# A minibinder interface on a Cocleimonas TraR/DksA family regulator

The target is a TraR/DksA family transcriptional regulator from Cocleimonas. The surface covered by the binder comprises a polar stretch near the N-terminus, a patch formed by helical side chains, and a loop that runs through glycines and an isoleucine to a group of glutamates. The binder is a 93-residue minibinder that meets this surface with its strands and loops.

Target sequence: MNNQTNNNSNGEYKKALQHLTQLQEELTQRLENLSADRSSSHSIDSSEQAVERENDEVVDQLENDTREELVQVQSAIKRIENGTYGICAKCEEEISPQRLQAIPYATLCIHCADA

Starting binder sequence: SPPPSRIELVPLLAYRNEGRILAVFRLVRNGFEYPRGRRLVLVIDGDSYRFSIGRASELRPRRVSREELERELARLGLSVEDVLRLVERAASQ

Backbone model:
């Protein structure tokens, strides 16, 4: 009897998918909150409020970082839908479940990522 | 005569979303994984099936009839009823 994956009968990627779903929700909400903050604060040119301009630049950077991560998360979910999730884009070997638990949108195995 | 190959499906992912089930399995032959892995993808949406099998770079899930699905699974020594039961069990967790 060769039953080497009994503990993973529900799917080796189940926790990674749960993590991706949670990240998608969190990042989407973060973008909505950042967008709302910008819209509500700028009916007036803020030349007399240099602090507001500096805050807008910080918000812009946070939006860009958040958008980039959301793209990665959405791409990983699409790879799940295509059945290719968990395969290194460089060497085509499987990415370890432990790595995917830590970085669920990883596209490279540990070996190719370190190269 | 030599014994027939035994193919087992190890769940990588199975879940239900809005009535649609996606299942991805790793194929294991006689207790050993294929080099670079071999996967089976099955999407069930009502009476509609999408199916693909192969290495990850070869996967192209496409619409198939229930009869086609049964023939493809039979080539692996698998009954469609057993596979569908496995998919339902895995997706309900």
């Amino acid at each position: 009897m060769n039953n080497q994956t009994n503990n993973n009968s529900n799917g080796e990627y189940k926790k990674a998918l749960q993590h991706l779903t949670q990240l998608q929700e969190e990042l989407t909400q973060r973008l909505e909150n950042l967008s709302a903050d910008r819209s509500s604060s700028h009916s007036i040119d803020s030349s007399e409020q240099a602090v507001e301009r500096e805050n807008d630049e910080v918000v812009d950077q946070l939006e860009n970082d958040t958008r980039e991560e959301l793209v990665q998360v959405q791409s990983a979910i699409k790879r799940i839908e295509n059945g290719t999730y968990g395969i290194c884009a460089k060497c085509e070997e499987e990415i370890s479940p432990q790595r995917l638990q830590a970085i669920p949108y990883a596209t490279l195995c540990i070996h190719c990522a370190d190269a | 005569s030599p014994p027939p190959s035994r193919i087992e499906l190890v769940p990588l992912l199975a879940y239900r979303n809005e009535g649609r089930i996606l299942a991805v399995f790793r194929l294991v032959r006689n207790g050993f994984e294929y080099p670079r892995g071999r996967r089976l993808v099955l999407v069930i949406d009502g009476d509609s099936y999408r199916f693909s099998i192969g290495r990850a770079s070869e996967l192209r899930p496409r619409r198939v009839s229930r009869e086609e699905l049964e023939r493809e699974l039979a080539r692996l020594g698998l009954s469609v009823e057993d596979v569908l039961r496995l998919v339902e069990r895995a997706a309900s967790q």

All structures here are predicted, and every binding outcome is computed from them rather than measured. Each variant is compared with its parent, the best design up to that point. Target residues are identified as such, and all others belong to the binder.

In the starting design, P11 and L12 on the first strand pair with the target backbone around E12 and Y13, while L13, Y15 and L22 cover the helical patch. R39 hydrogen-bonds to target Y13 and the glycine-containing loop, and R26 and R55 meet target glutamates.

## The first strand and the loops

With P11->V and R16->L, the parent is predicted to be outperformed as a binder of the target. Both positions lie on the first strand. V11 keeps the backbone hydrogen bond to target E12, and L16 pairs with the backbone of target N8, whereas R16 has no lasting contact. A14 also gains a backbone bond to target N10, although L13 leaves target L17. Longer backbone pairing may explain the gain, but neither substitution can be credited alone. Both are carried forward.

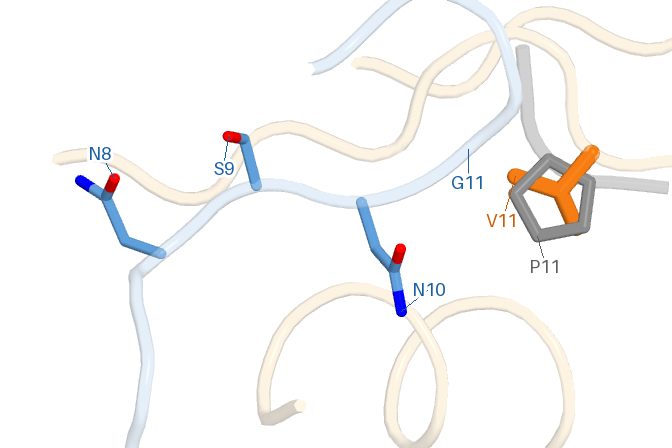
P11->V beside target N8, S9, N10 and G11, with the old side chain in gray, the new one in orange and target residues in blue. In every panel, a dashed line is a polar contact in that particular model; the text goes by what most predictions agree on, which may be fewer bonds.

After R55->Y, the modelled interface is plausibly far less stable. In the parent, this loop arginine forms a salt bridge with target E92; with tyrosine, the binder cannot be placed reliably on the target. A neutral ring presumably cannot stand in for a positive charge beside this acidic stretch, and R55 is retained.

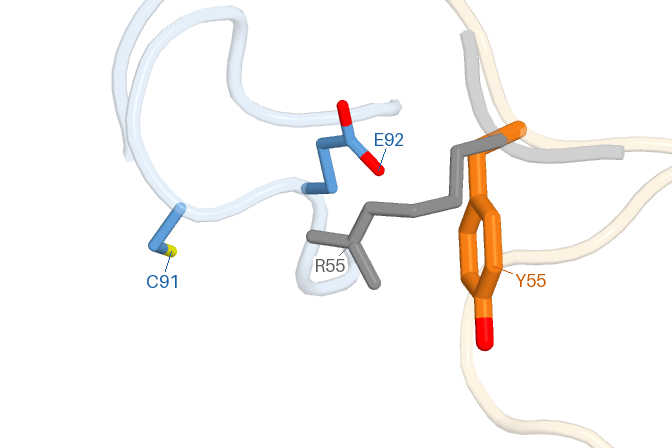
R55->Y with target C91 and E92.

If G37->P and L78->M are made, predicted binding is probably improved. Both are loop positions. G37 only grazes target E92, whereas P37 rests against target I87 and E94; residue 78 has no persistent contact in either form. L13, R39 and L59 gain packing against target L17, Y13 and T84, respectively, and E33 no longer lies near the like-charged target E94. V11 loses its bond to target E12, and A56 its contact with target T84. Proline adds nonpolar surface and may stiffen the loop, though its effect is not isolated. Both substitutions enter the parent.

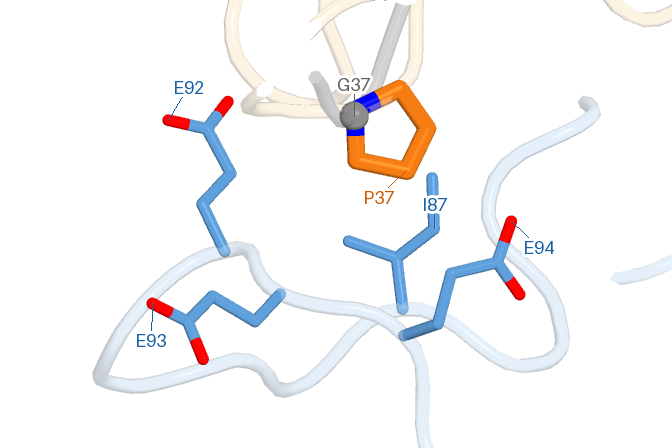
G37->P with target I87, E92, E93 and E94.

## Strand positions around target E12 and Y13

After Y15->Q and R39->W, the binder is expected to bind much more loosely. In the parent, Y15 on the first strand lies against target S9. R39, on the third strand, hydrogen-bonds to target Y13 and the backbone of target G83 and Y85, packs against target Y13 and I87, and forms a salt bridge with target E94. The variant has no dependable binding mode. Tryptophan probably cannot reproduce that polar network, although losing the Y15 ring may also matter. The parent is kept.

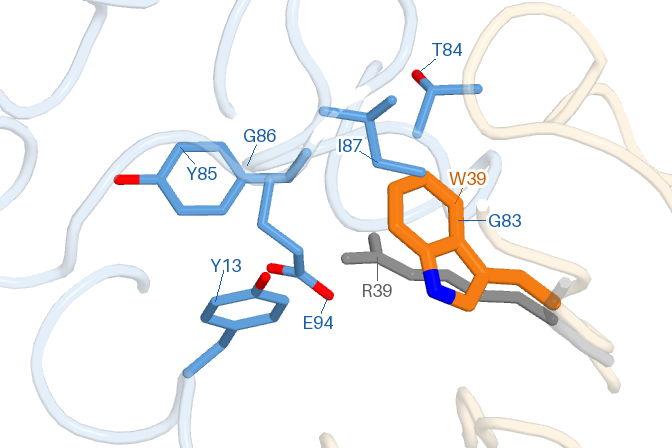
R39->W laid onto the parent's pose, with target Y13, G83, Y85, I87 and E94.

Owing to L12->V and Q93->R, the modelled complex weakens greatly. V12 preserves the first strand's backbone bonds to target E12 and Y13, but packs only against the tyrosine. At the C-terminus, R93 lacks even the light contact of Q93 with target N10. L13, R39 and P61 also lose packing against target L17, Y13 and N82, respectively. The shorter valine may cover this surface less well than leucine, but the two effects cannot be separated, and neither substitution is kept.

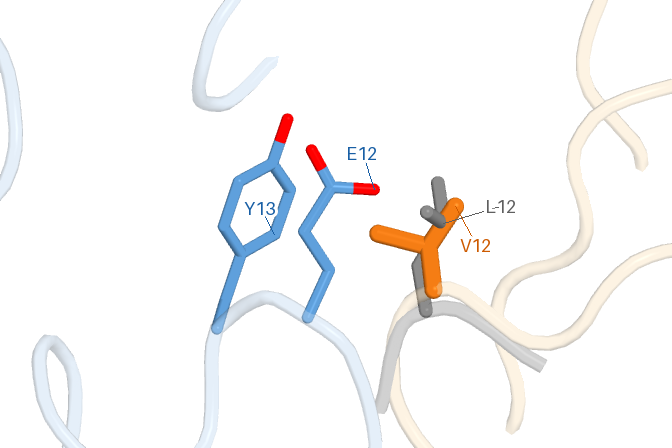
L12->V with target E12 and Y13.

If L16->N and R26->E go ahead, the parent is predicted to remain by far the better binder. In this parent L16 only brushes target N7 and N8, while R26 on the second strand forms salt bridges with target E12 and E94. The variant finds no well-defined position. Repulsion between E26 and those glutamates is a likely cause, with a possible contribution from N16.

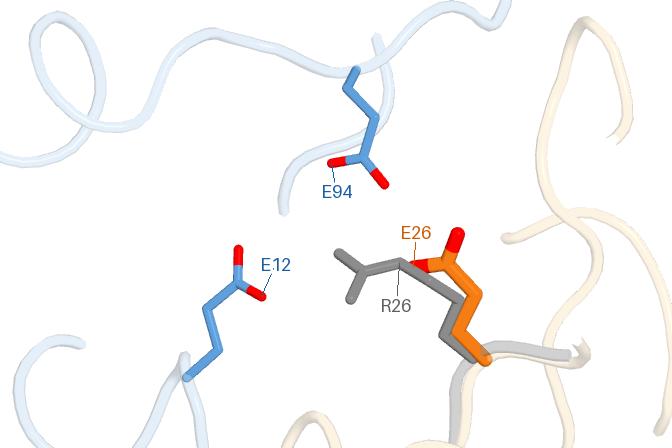
R26->E laid onto the parent's pose, with target E12 and E94.

The computed interface after E8->R is plausibly about as stable as before. Neither glutamate nor arginine at this first-strand position holds a contact with the target, suggesting that positive charge adds little without a partner. The salt bridge from R39 to target E94 disappears at no evident cost. The parent keeps E8.

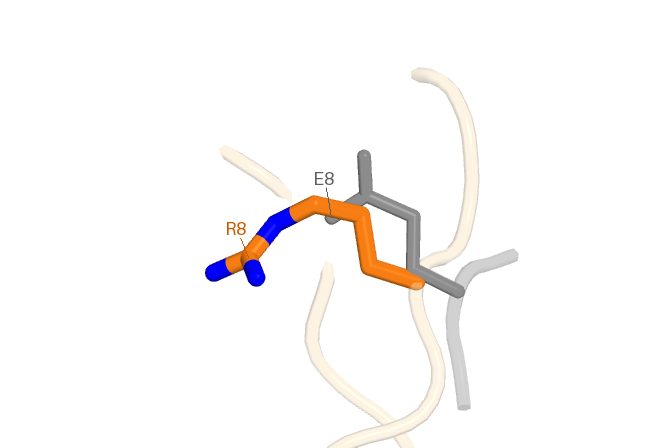
E8->R, with no target residue close enough to be drawn.

With L16->N and A56->Y, predicted binding is probably severely compromised. In the parent, L16 skims target N7 and N8, and the loop residue A56 sits against target I87. No reliable complex emerges for the variant. Tyrosine may be too large for a space that suits a methyl group, but N16 could equally be responsible. Neither is adopted.

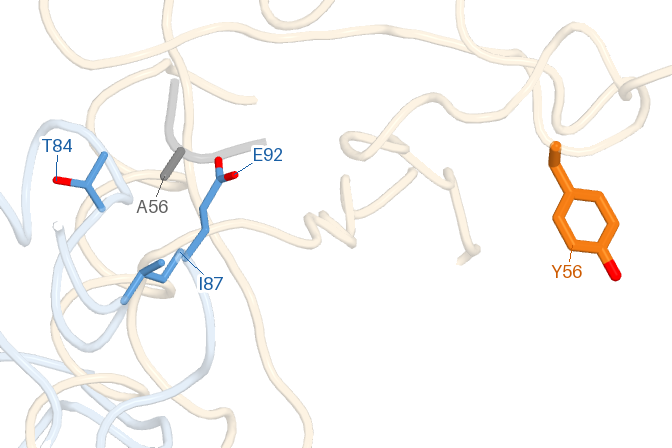
A56->Y laid onto the parent's pose, with target T84, I87 and E92.

After A14->L and L16->N, the binder is predicted to bind far more loosely. The parent's A14 pairs with the backbone of target N10, close to where L16 meets target N7 and N8, whereas the variant's placement is uncertain. Leucine may crowd position 14, or asparagine, a poor strand former, may disturb the pairing. Every variant containing N16 fares badly, but always alongside another substitution. The parent is unchanged.

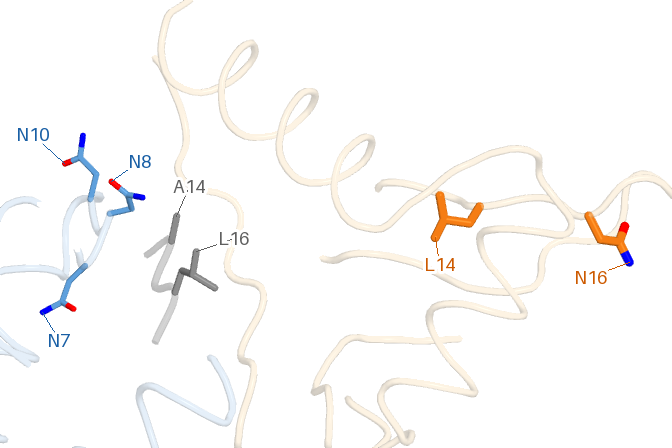
A14->L and L16->N laid onto the parent's pose, with target N7, N8 and N10.

Owing to L12->Y and R39->I, the predicted complex weakens sharply. In the parent, L12 both pairs with and packs against target E12 and Y13, and R39 links target Y13 to the loop around target G83 and Y85. The variant has no convincing pose. An isoleucine side chain cannot donate hydrogen bonds, and tyrosine may fit poorly at position 12. Either could account for the loss, and both are discarded.

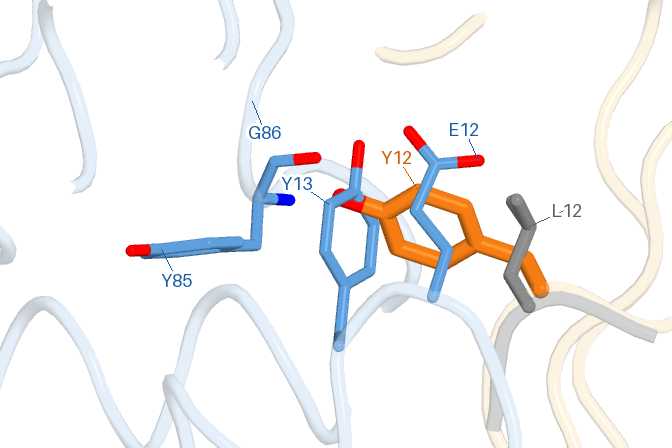
L12->Y laid onto the parent's pose, with target E12, Y13, Y85 and G86.

With R26->A alone, the parent is expected to be much the better binder. Alanine gives up the salt bridges to target E12 and E94, and the binder shifts. L13 separates from target L17, and R39 loses its packing against target Y13 and its salt bridge to target E94. Simply truncating R26 is therefore costly, which suggests that its charge pairing helps orient the whole binder. R26 stays.

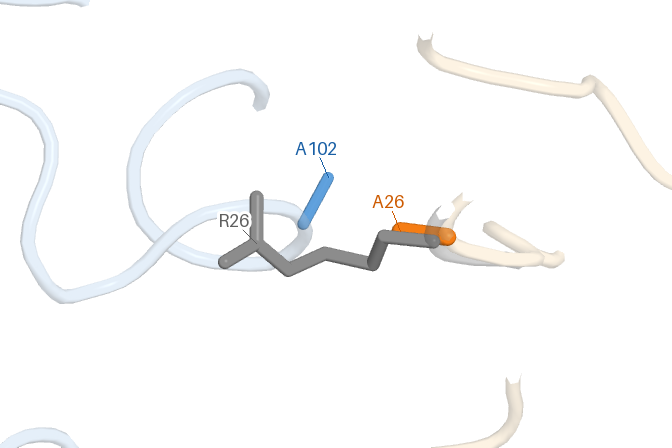
R26->A with the parent laid onto the variant's pose, and target A102.

## The second helix and the face of the sheet

After V11->S and A91->H, the modelled interface is plausibly much less stable. The parent's contacts here are light: V11 with target N10, G11 and E12, and A91, on the second helix, with target N8 and N10. They do not explain why the variant lacks a reliable pose. Serine may support the strand less well than valine, or histidine may be poorly accommodated. Neither is carried forward.

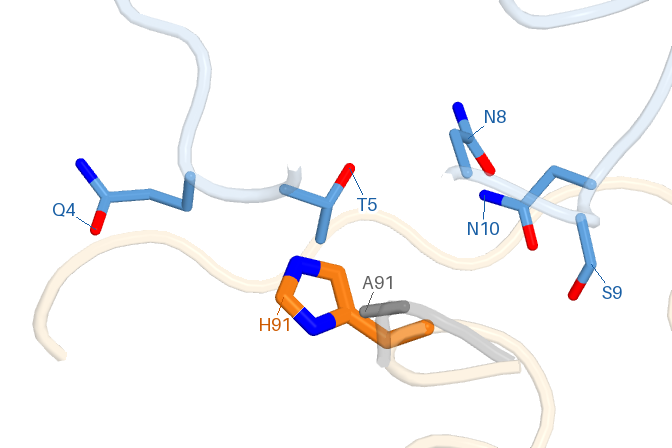
A91->H with target Q4, T5, N8, S9 and N10.

If L13->T is made, predicted binding is probably compromised. On the first strand, L13 contacts target L17, whereas T13 contacts target I80 instead. A91 gains a hydrogen bond from its backbone to target N10, but R39 loses its packing against target Y13. The smaller, more polar threonine appears less suited to this hydrophobic patch, and L13 is retained.

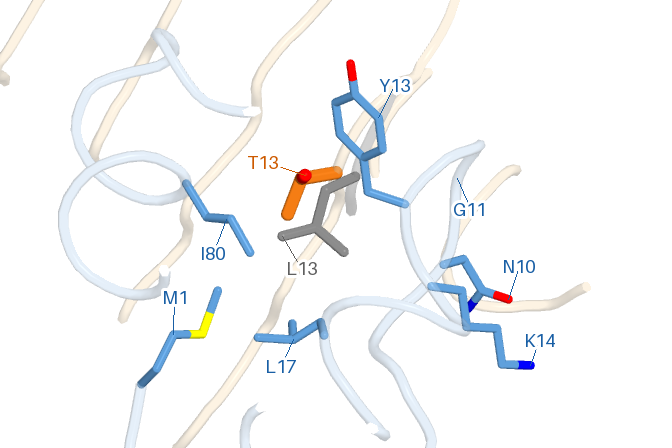
L13->T with target Y13, K14, L17 and I80.

After A91->L, the modelled binder likely binds more tightly. Where alanine scarcely reaches target N8 and N10, leucine packs against target N8. L13 gains contact with target Y13 and L22 with target I80, although R39 loses its packing against target Y13. The longer side chain may help the second helix hold the target's N-terminal stretch beside the first strand. This variant becomes the parent.

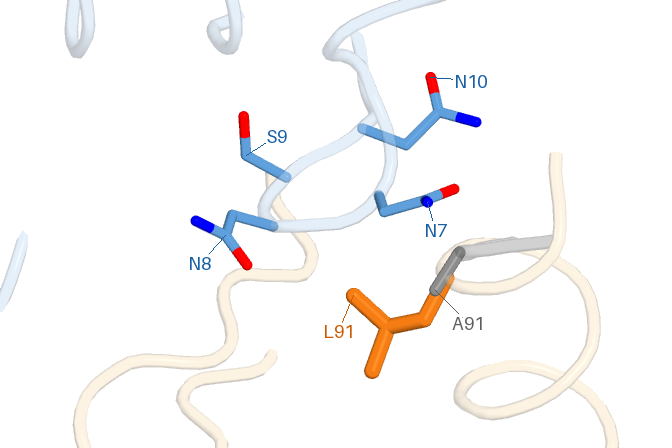
A91->L with target N7, N8, S9 and N10.

Owing to V41->L, the computed complex weakens. V41 on the third strand lightly touches target E81, N82 and G83, and L41 grazes only target N82. V11 regains its backbone bond to target E12, but Y15 loses contact with target S9 and L59 with target T84. These modest changes give no clear cause; the β-branched valine may support the strand better. V41 is kept.

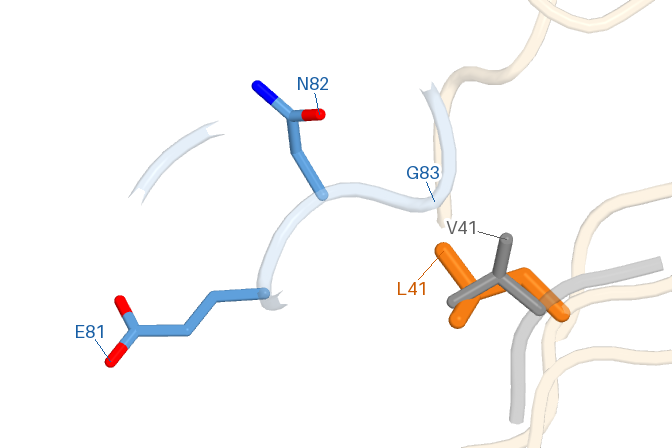
V41->L with target E81, N82 and G83.

If V24->H goes ahead, the parent is predicted to be the better binder by a wide margin. V24 on the second strand rests on target G83. Histidine keeps that contact, adds packing against target I80 and E81, and hydrogen-bonds to the backbone of target I80, while S57 gains a bond to target E92. However, L13 loses contact with target Y13 and L22 with target I80. The larger, polar ring may make its contacts at the expense of more useful hydrophobic packing, and it is not adopted.

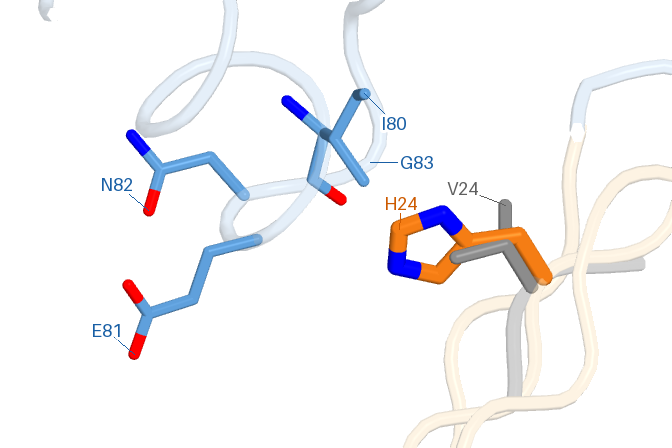
V24->H with target I80, E81, N82 and G83.

## The whole interface

The best design carries P11->V, R16->L, G37->P, L78->M and A91->L. Its interface is modelled with confidence, and it is predicted to bind far better than the starting design.

Final binder sequence: SPPPSRIELVVLLAYLNEGRILAVFRLVRNGFEYPRPRRLVLVIDGDSYRFSIGRASELRPRRVSREELERELARLGMSVEDVLRLVERALSQ

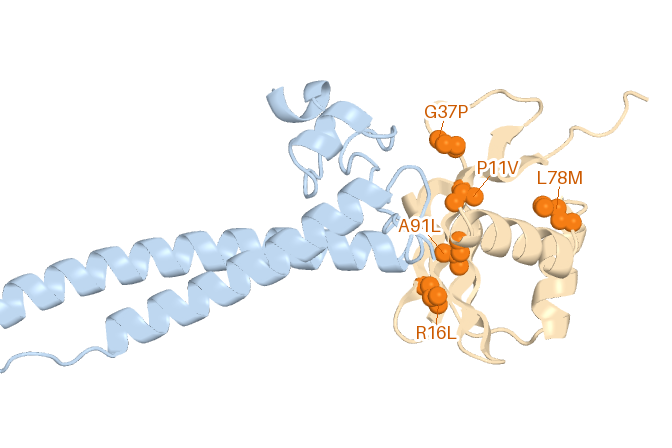
The final complex, with the target in pale blue, the binder in pale orange and side chains that differ from the start as orange spheres.

The predictions favor a first strand whose backbone, at positions 12, 14 and 16, pairs with the target from N8 to Y13. They favor arginine at 26 and 55, facing target glutamates, and probably at 39, where it bonds to target Y13 and the loop backbone. Around these, nonpolar side chains of moderate size do best: leucine at 13 against target Y13 and L17, valine at 24 over target G83, valine at 41, and leucine at 91 against target N8. Support for V11, L12, L16, P37 and R39 comes only from paired substitutions and is less certain.

The predictions disfavor removing the interface arginines, placing polar side chains at 13 or 24, and lengthening V41 to leucine. More tentatively, they argue against asparagine at 16 and bulky residues at 14 or 56. Added contacts appear to be a poor trade when they displace the packing over target Y13 and I80.